The starting design is an 88-residue helical minibinder that lies against an acyl carrier protein from a Rhodospirillaceae bacterium.

Target: MATGTDHQPSPDTFAALYEVIGGFNKTGTVLTPGTRFSEDLNFDSLVVMEFVAEVEDRFDISVPLNLLPDIATIADFAVALEKIVAEDRR

Starting binder: PREYIRRFDDVYDNKPEELDEFLDELRELFERAEIEEKTAEFLLDAIRYLVERPGQSPELRERVRDRLEDLLEEAEERLEELRRRNHN

Computed backbone of the complex, before any changes:
């Protein structure tokens, strides 16, 4: 039996990400799952690395370097983050 | 990412004598077989912004900038090699 279920990151994951992003959000942009790091928040690659490093500290995880170019929106990172956390907790 | 960010900040602010060791670690990162072309492009871009970062002292800033520019040149050569192989 097939179901058409969208998988979405939890509200707690988004809340944690919004809290971390708030320290880097100089533009005051309203944060939504579709918010783009580069186009909407003006993050360059260095700021993205600094943000990811802060997330790693907060969640006590390691984000693979090959994931970094794939992080375009907050939702993109939230999906990846939940996958990493789930793998660590097996 | 946090290990590199923490390492750079520590070297830049507290331990400038360890700059050569940090740069060697970055060179090894670009030589790793598991680094994808798009990841190398991302990291290279991050280093470009790092070169422009305001420093704590003019002398340390100039040394770090010069050394990072050398690393950028090496990394760009590596990236062009990866691009050539991917387009053939």
């Amino acid at each position: 039996m097939a179901t058409g279920t969208d998988h979405q990151p939890s509200p707690d994951t988004f809340a944690a990400l919004y809290e971390v992003i708030g320290g880097f959000n100089k533009t005051g942009t309203v944060l939504t799952p579709g918010t783009r790091f580069s186009e909407d928040l003006n993050f360059d690659s260095l700021v993205v690395m600094e943000f990811v490093a802060e997330v790693e500290d907060r969640f006590d995880i390691s984000v693979p370097l090959n994931l970094l170019p794939d992080i375009a929106t907050i939702a993109d990172f939230a999906v990846a983050l939940e996958k990493i956390v789930a793998e660590d907790r097996r | 990412p946090r290990e590199y960010i923490r390492r750079f900040d520590d070297v830049y602010d507290n331990k400038p004598e360890e700059l050569d060791e940090f740069l060697d670690e970055l060179r090894e990162l670009f030589e790793r077989a598991e680094i994808e072309e798009k990841t190398a492009e991302f990291l290279l871009d991050a280093i470009r912004y790092l070169v422009e970062r305001p420093g704590q002292s003019p002398e340390l800033r100039e040394r770090v900038r010069d050394r990072l520019e050398d690393l950028l040149e090496e990394a760009e050569e590596r990236l062009e090699e990866l691009r050539r192989r991917n387009h053939n």

All structures and binding outcomes here are computed, not measured.

The binder's third helix sets F42 against target S45, V48, M49, L68 and P69, a largely nonpolar patch. On either side, binder K38 and R53 form salt bridges with target D70 and E50, respectively. From the first helix, binder R2 and R6 pair with target D57. Each variant is compared with the parent sequence, meaning the best design so far, and every replacement is in the binder.

For Y4→S/K38→I/F42→Y, the verdict is much worse predicted binding. The variant has no reliable pose. Isoleucine cannot keep the salt bridge to target D70, and tyrosine brings a hydroxyl to the nonpolar patch. Either could matter, as could the loss of binder Y4, although it only grazes target L65.

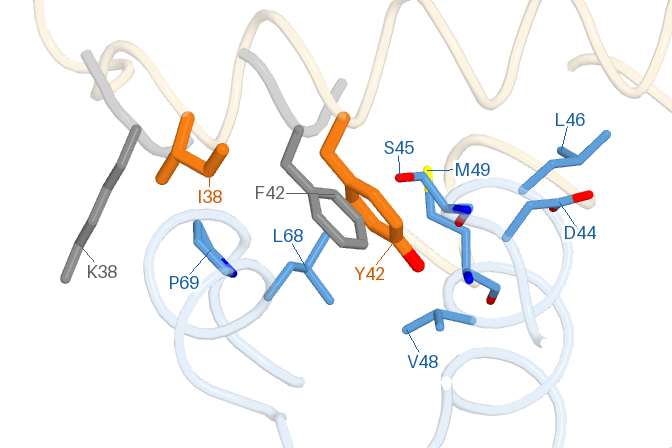
F42→Y/K38→I on the parent's pose near target M49, L68 and P69, with old side chains gray, new ones orange and target residues blue. Here and below, any dashes link polar atoms that lie close in one sampled model; the discussion ignores those that don't recur across predictions.

Once R2→I/I5→L/E34→M is made, the predicted interaction is severely undermined, and no convincing complex forms. Binder R2 pairs with target D57 and D60 and hydrogen-bonds to the target backbone at E56 and I61. An isoleucine side chain can do neither, which may contribute.

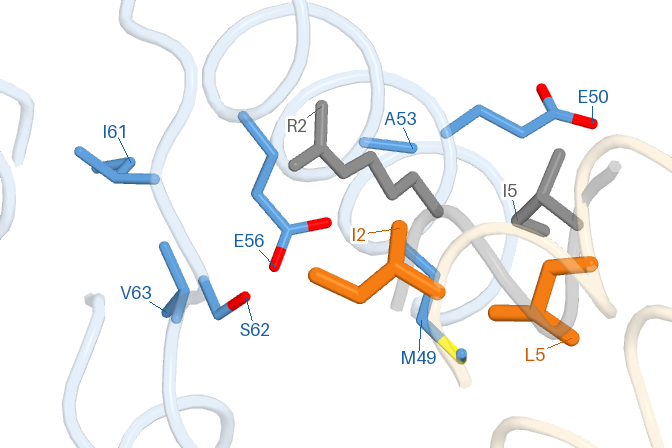
R2→I/I5→L on the parent's pose, near target M49, E50 and E56.

The L29→F/I35→V/D45→S change badly hurts modelled binding, leaving the pose uncertain. Binder L29 rests against target L65, where a larger ring might fit poorly, but its effect cannot be separated from the other replacements.

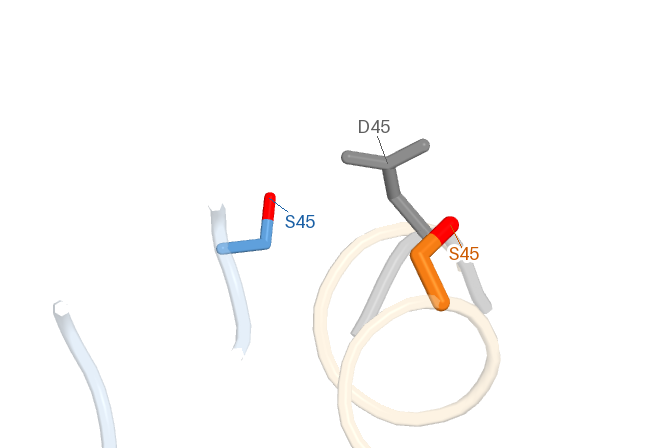
D45→S on the parent's pose, beside target S45.

With P1→I/D45→S/R53→H, predicted binding holds about steady. The binder shifts, losing its position 1 contacts and the salt bridge to target E50, while its L43, A46 and Q56 gain contacts with target L65, M49 and L46, respectively. The new serine keeps the hydrogen bond to target S45. Gains and losses seem to balance, and the parent sequence stays.

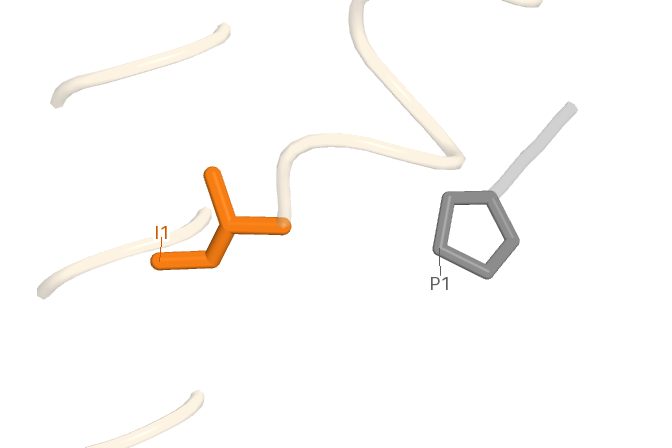
P1→I, with the old binder laid onto the new pose.

After N86→H, the computed interaction is greatly weakened, with no dependable pose. Binder N86, in the fourth helix, has no lasting target contact, so the contacts do not explain this.

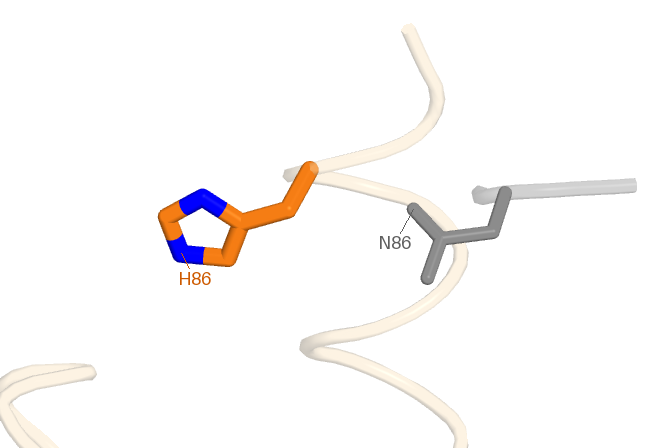
N86→H on the parent's pose, with no target residue nearby.

The E77→R change is roughly neutral for predicted binding and is not kept. Neither side chain holds a target contact from this fourth-helix site, which may be why reversing the charge is tolerated.

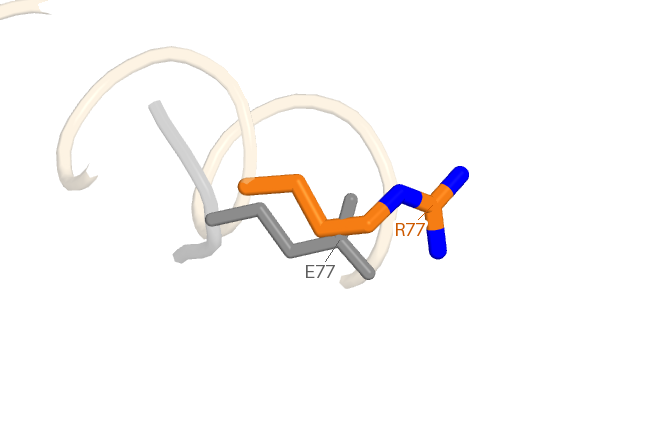
E77→R, with no target residue nearby.

For R53→F, the verdict is much improved predicted binding. This loop position loses its salt bridge to target E50, and the phenylalanine finds no steady partner. The binder shifts: P1 leaves target V52, E56 and L65, while binder L43, A46 and Q56 settle against target L65, M49 and L46. The added packing may help, but the variant containing R53→H gains it too without benefit, so the explanation is incomplete. This variant becomes the parent sequence.

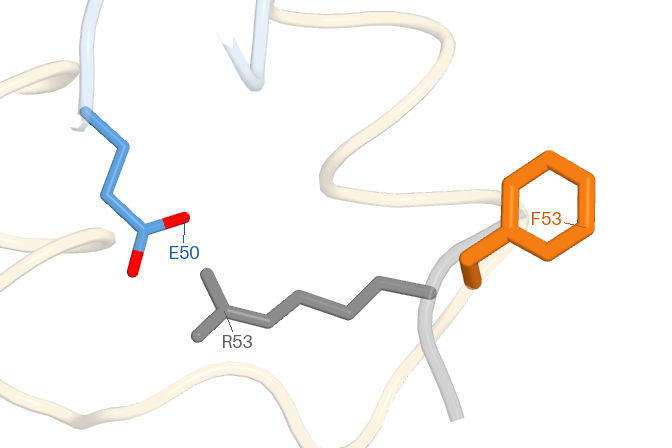
R53→F near target E50.

Once D45→N/Y49→N/R85→G is made, the modelled interaction is essentially preserved. Binder N45 only brushes target S45, but binder N49 hydrogen-bonds to target D44 and still touches target L46, perhaps compensating. Position 85 remains outside the interface. None of these replacements is kept.

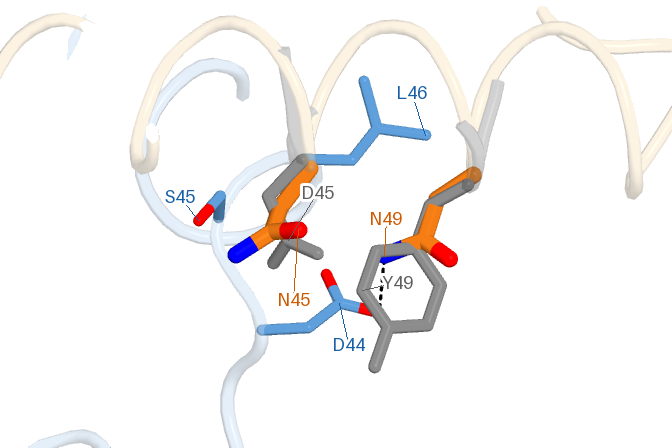
Y49→N/D45→N beside target D44, S45 and L46.

The K38→P/F42→L/L43→F change sharply hurts predicted binding. Proline gives up the salt bridge to target D70, the smaller leucine no longer reaches target V48 or P69, and the new phenylalanine loses target L65 and scarcely meets M49. The third helix appears to fit less well, though no single replacement can be blamed.

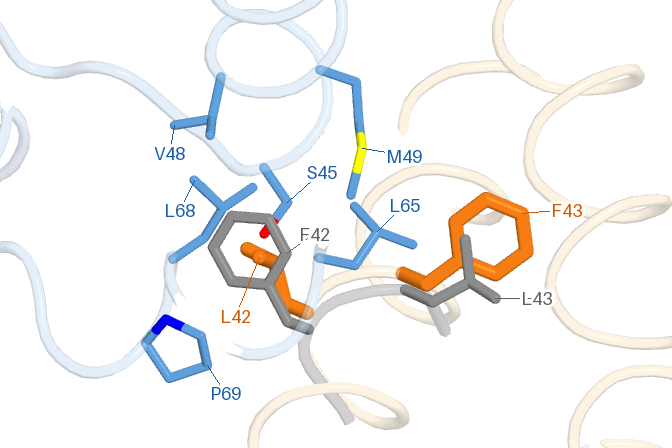
F42→L/L43→F among target V48, M49, L65 and P69.

With A46→M, computed binding is much worse. Methionine retains alanine's contacts with target S45 and M49, but binder F42 loses its own contact with M49. The longer side chain probably crowds its neighbor one helical turn away.

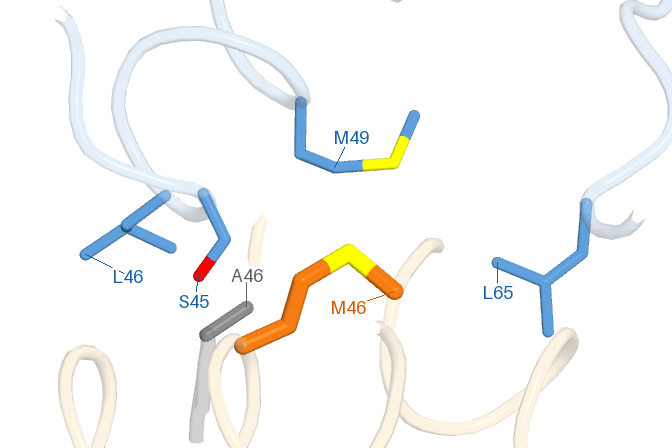
A46→M near target S45, L46, M49 and L65.

After L43→K/L50→Y/R63→E, the predicted interaction is deeply undermined, and the binder cannot be placed reliably. In the parent sequence, fourth-helix R63 pairs with target E56 and D57, which would tend to repel glutamate. Lysine also puts a charge where leucine meets nonpolar target M49 and L65, and tyrosine adds bulk beside target L46.

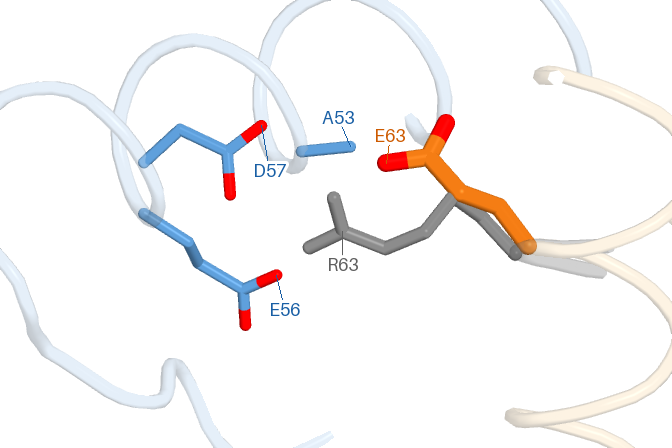
R63→E on the parent's pose, near target A53, E56 and D57.

The T39→Y/D45→T/V64→D change greatly harms expected binding, and no clear pose emerges. Tyrosine may be too large for threonine's place against target L65 and N66, while aspartate introduces charge near target L46 and M49. The hydrogen bond to target S45 may also suffer.

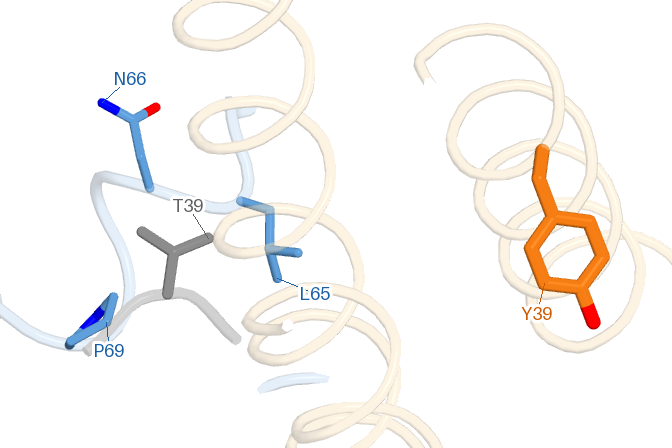
T39→Y on the parent's pose, near target L65, N66 and P69.

For F42→I/L60→F/R63→N, predicted binding is far worse, with the complex left undefined. The replacements remove the ring from the nonpolar patch, enlarge a side chain against target L46 and E50, and erase the charge facing target E56 and D57. Any of these could contribute.

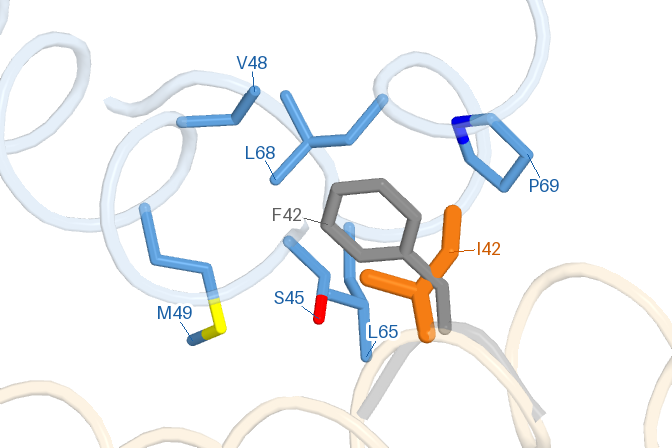
F42→I on the parent's pose, among target V48, M49 and L68.

Once F42→E/L60→Y/R67→K is made, the modelled interaction is severely weakened and lacks a trustworthy pose. Burying glutamate in the nonpolar patch is probably costly. Tyrosine may also crowd target L46, and lysine may not reproduce arginine's simultaneous hold on target E56 and the V63 backbone.

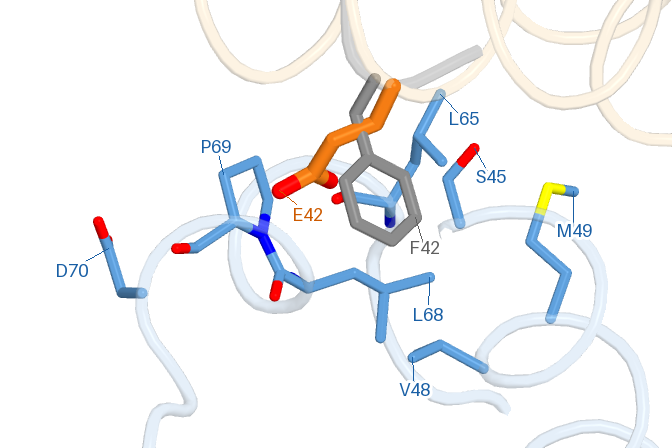
F42→E on the parent's pose, among target M49, L68 and P69.

The D9→E/Y12→F/Y49→E change is about neutral for predicted binding and is not adopted. Binder positions 9 and 12 make no stable target contact. Binder E49 still lies against target D44 and L46 despite sharing the aspartate's charge, suggesting a permissive site.

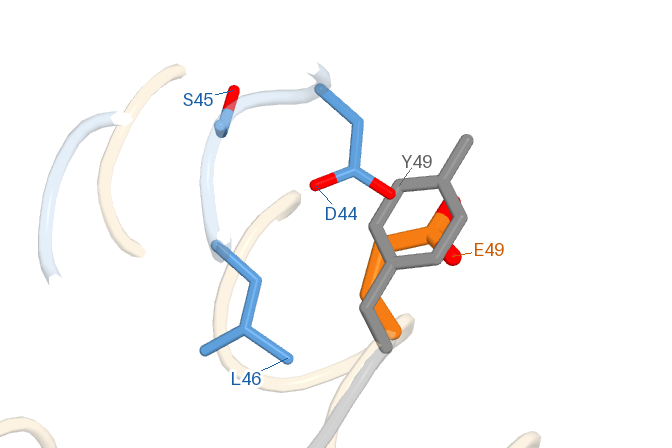
Y49→E beside target D44, S45 and L46.

With D45→N alone, computed binding stays about level, and the parent sequence is retained. The hydrogen bond to target S45 fades to a glancing contact, so both that bond and the negative charge appear dispensable.

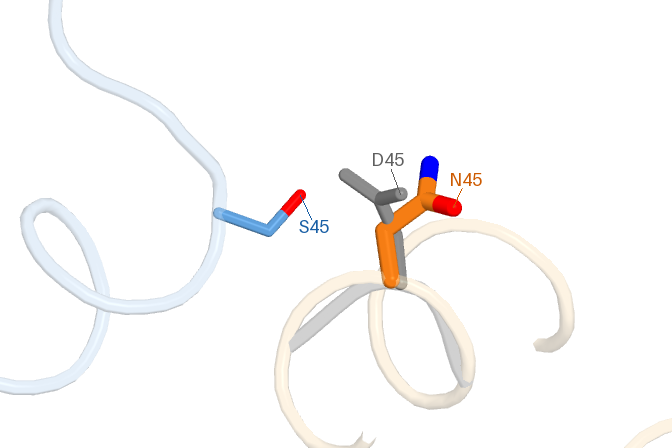
D45→N beside target S45.

After K38→Q/F42→Y/R67→L, the predicted interaction is strongly undermined. Glutamine and leucine still touch the target but forfeit the salt bridges to its D70 and E56, along with the hydrogen bond to its V63 backbone. Tyrosine loses target P69. The remaining packing apparently cannot cover these combined losses.

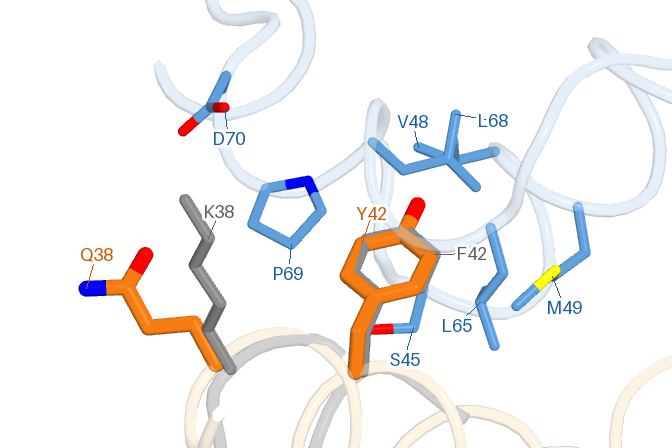
F42→Y/K38→Q near target M49, P69 and D70.

The Y49→L/F53→R/E62→R change helps predicted binding. Leucine keeps the contacts with target D44 and L46, while binder R62 has no steady partner. The restored R53 now pairs with target D44, rather than E50 as at the start. That pairing, or a more positive binder facing an acidic target, may explain the gain, although no replacement is isolated. All three enter the parent sequence.

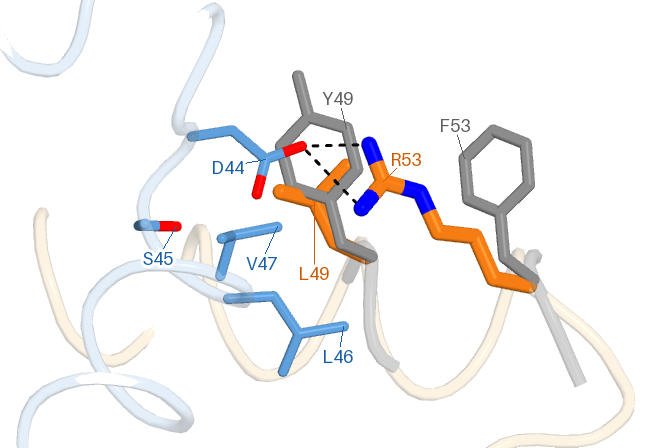
Y49→L/F53→R near target D44, S45, L46 and V47.

For L43→A, the verdict is much worse predicted binding. Alanine loses target L65 and hardly reaches M49. Binder R63 also loses its salt bridge to target E56, and binder R67 its contact with target M49. The leucine thus seems both to fill a nonpolar space and to support the fourth helix's contacts, and it stays.

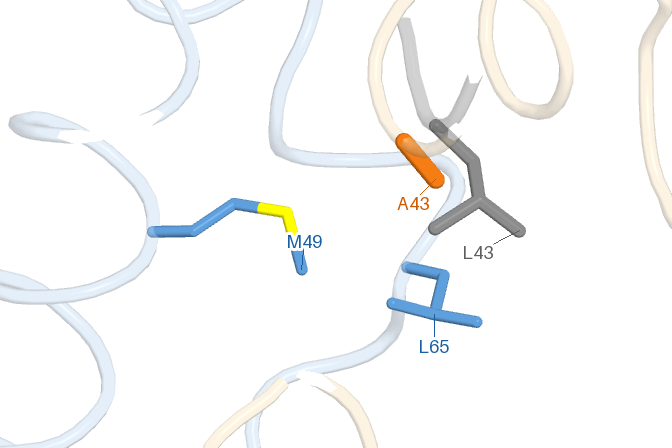
L43→A near target M49 and L65.

The best design overall is the Y49→L/F53→R/E62→R variant, predicted to bind far better than the start and modelled with a confident interface. Because position 53 returns to arginine, its net replacements are only Y49→L/E62→R.

Final binder: PREYIRRFDDVYDNKPEELDEFLDELRELFERAEIEEKTAEFLLDAIRLLVERPGQSPELRRRVRDRLEDLLEEAEERLEELRRRNHN

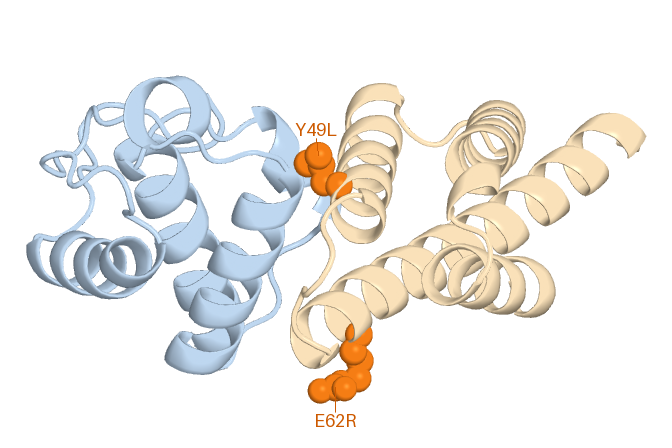
The final complex, with the target pale blue, the binder pale orange and the side chains of Y49→L/E62→R as orange spheres.

The predictions favor a nonpolar center on the binder's third helix: phenylalanine at 42 against target V48, M49, L68 and P69, leucine at 43 against target M49 and L65, and a small alanine at 46. Single replacements support the last two directly, whereas F42 is only ever changed alongside other residues. Around this center, binder T39 and L71 meet target L65, and binder L50 and L60 cover target L46.

At the rim, the favored design matches target acids with positive side chains: binder K38 with D70, R53 with D44, R63 with E56 and D57, and R67 with E56, though their individual worth is unresolved. Binder positions 45 and 49 accept varied chemistry. The predictions argue against shrinking position 43 or putting a long side chain at 46 and, less directly, against placing charge in the nonpolar center or removing the positive charges at 38, 63 and 67.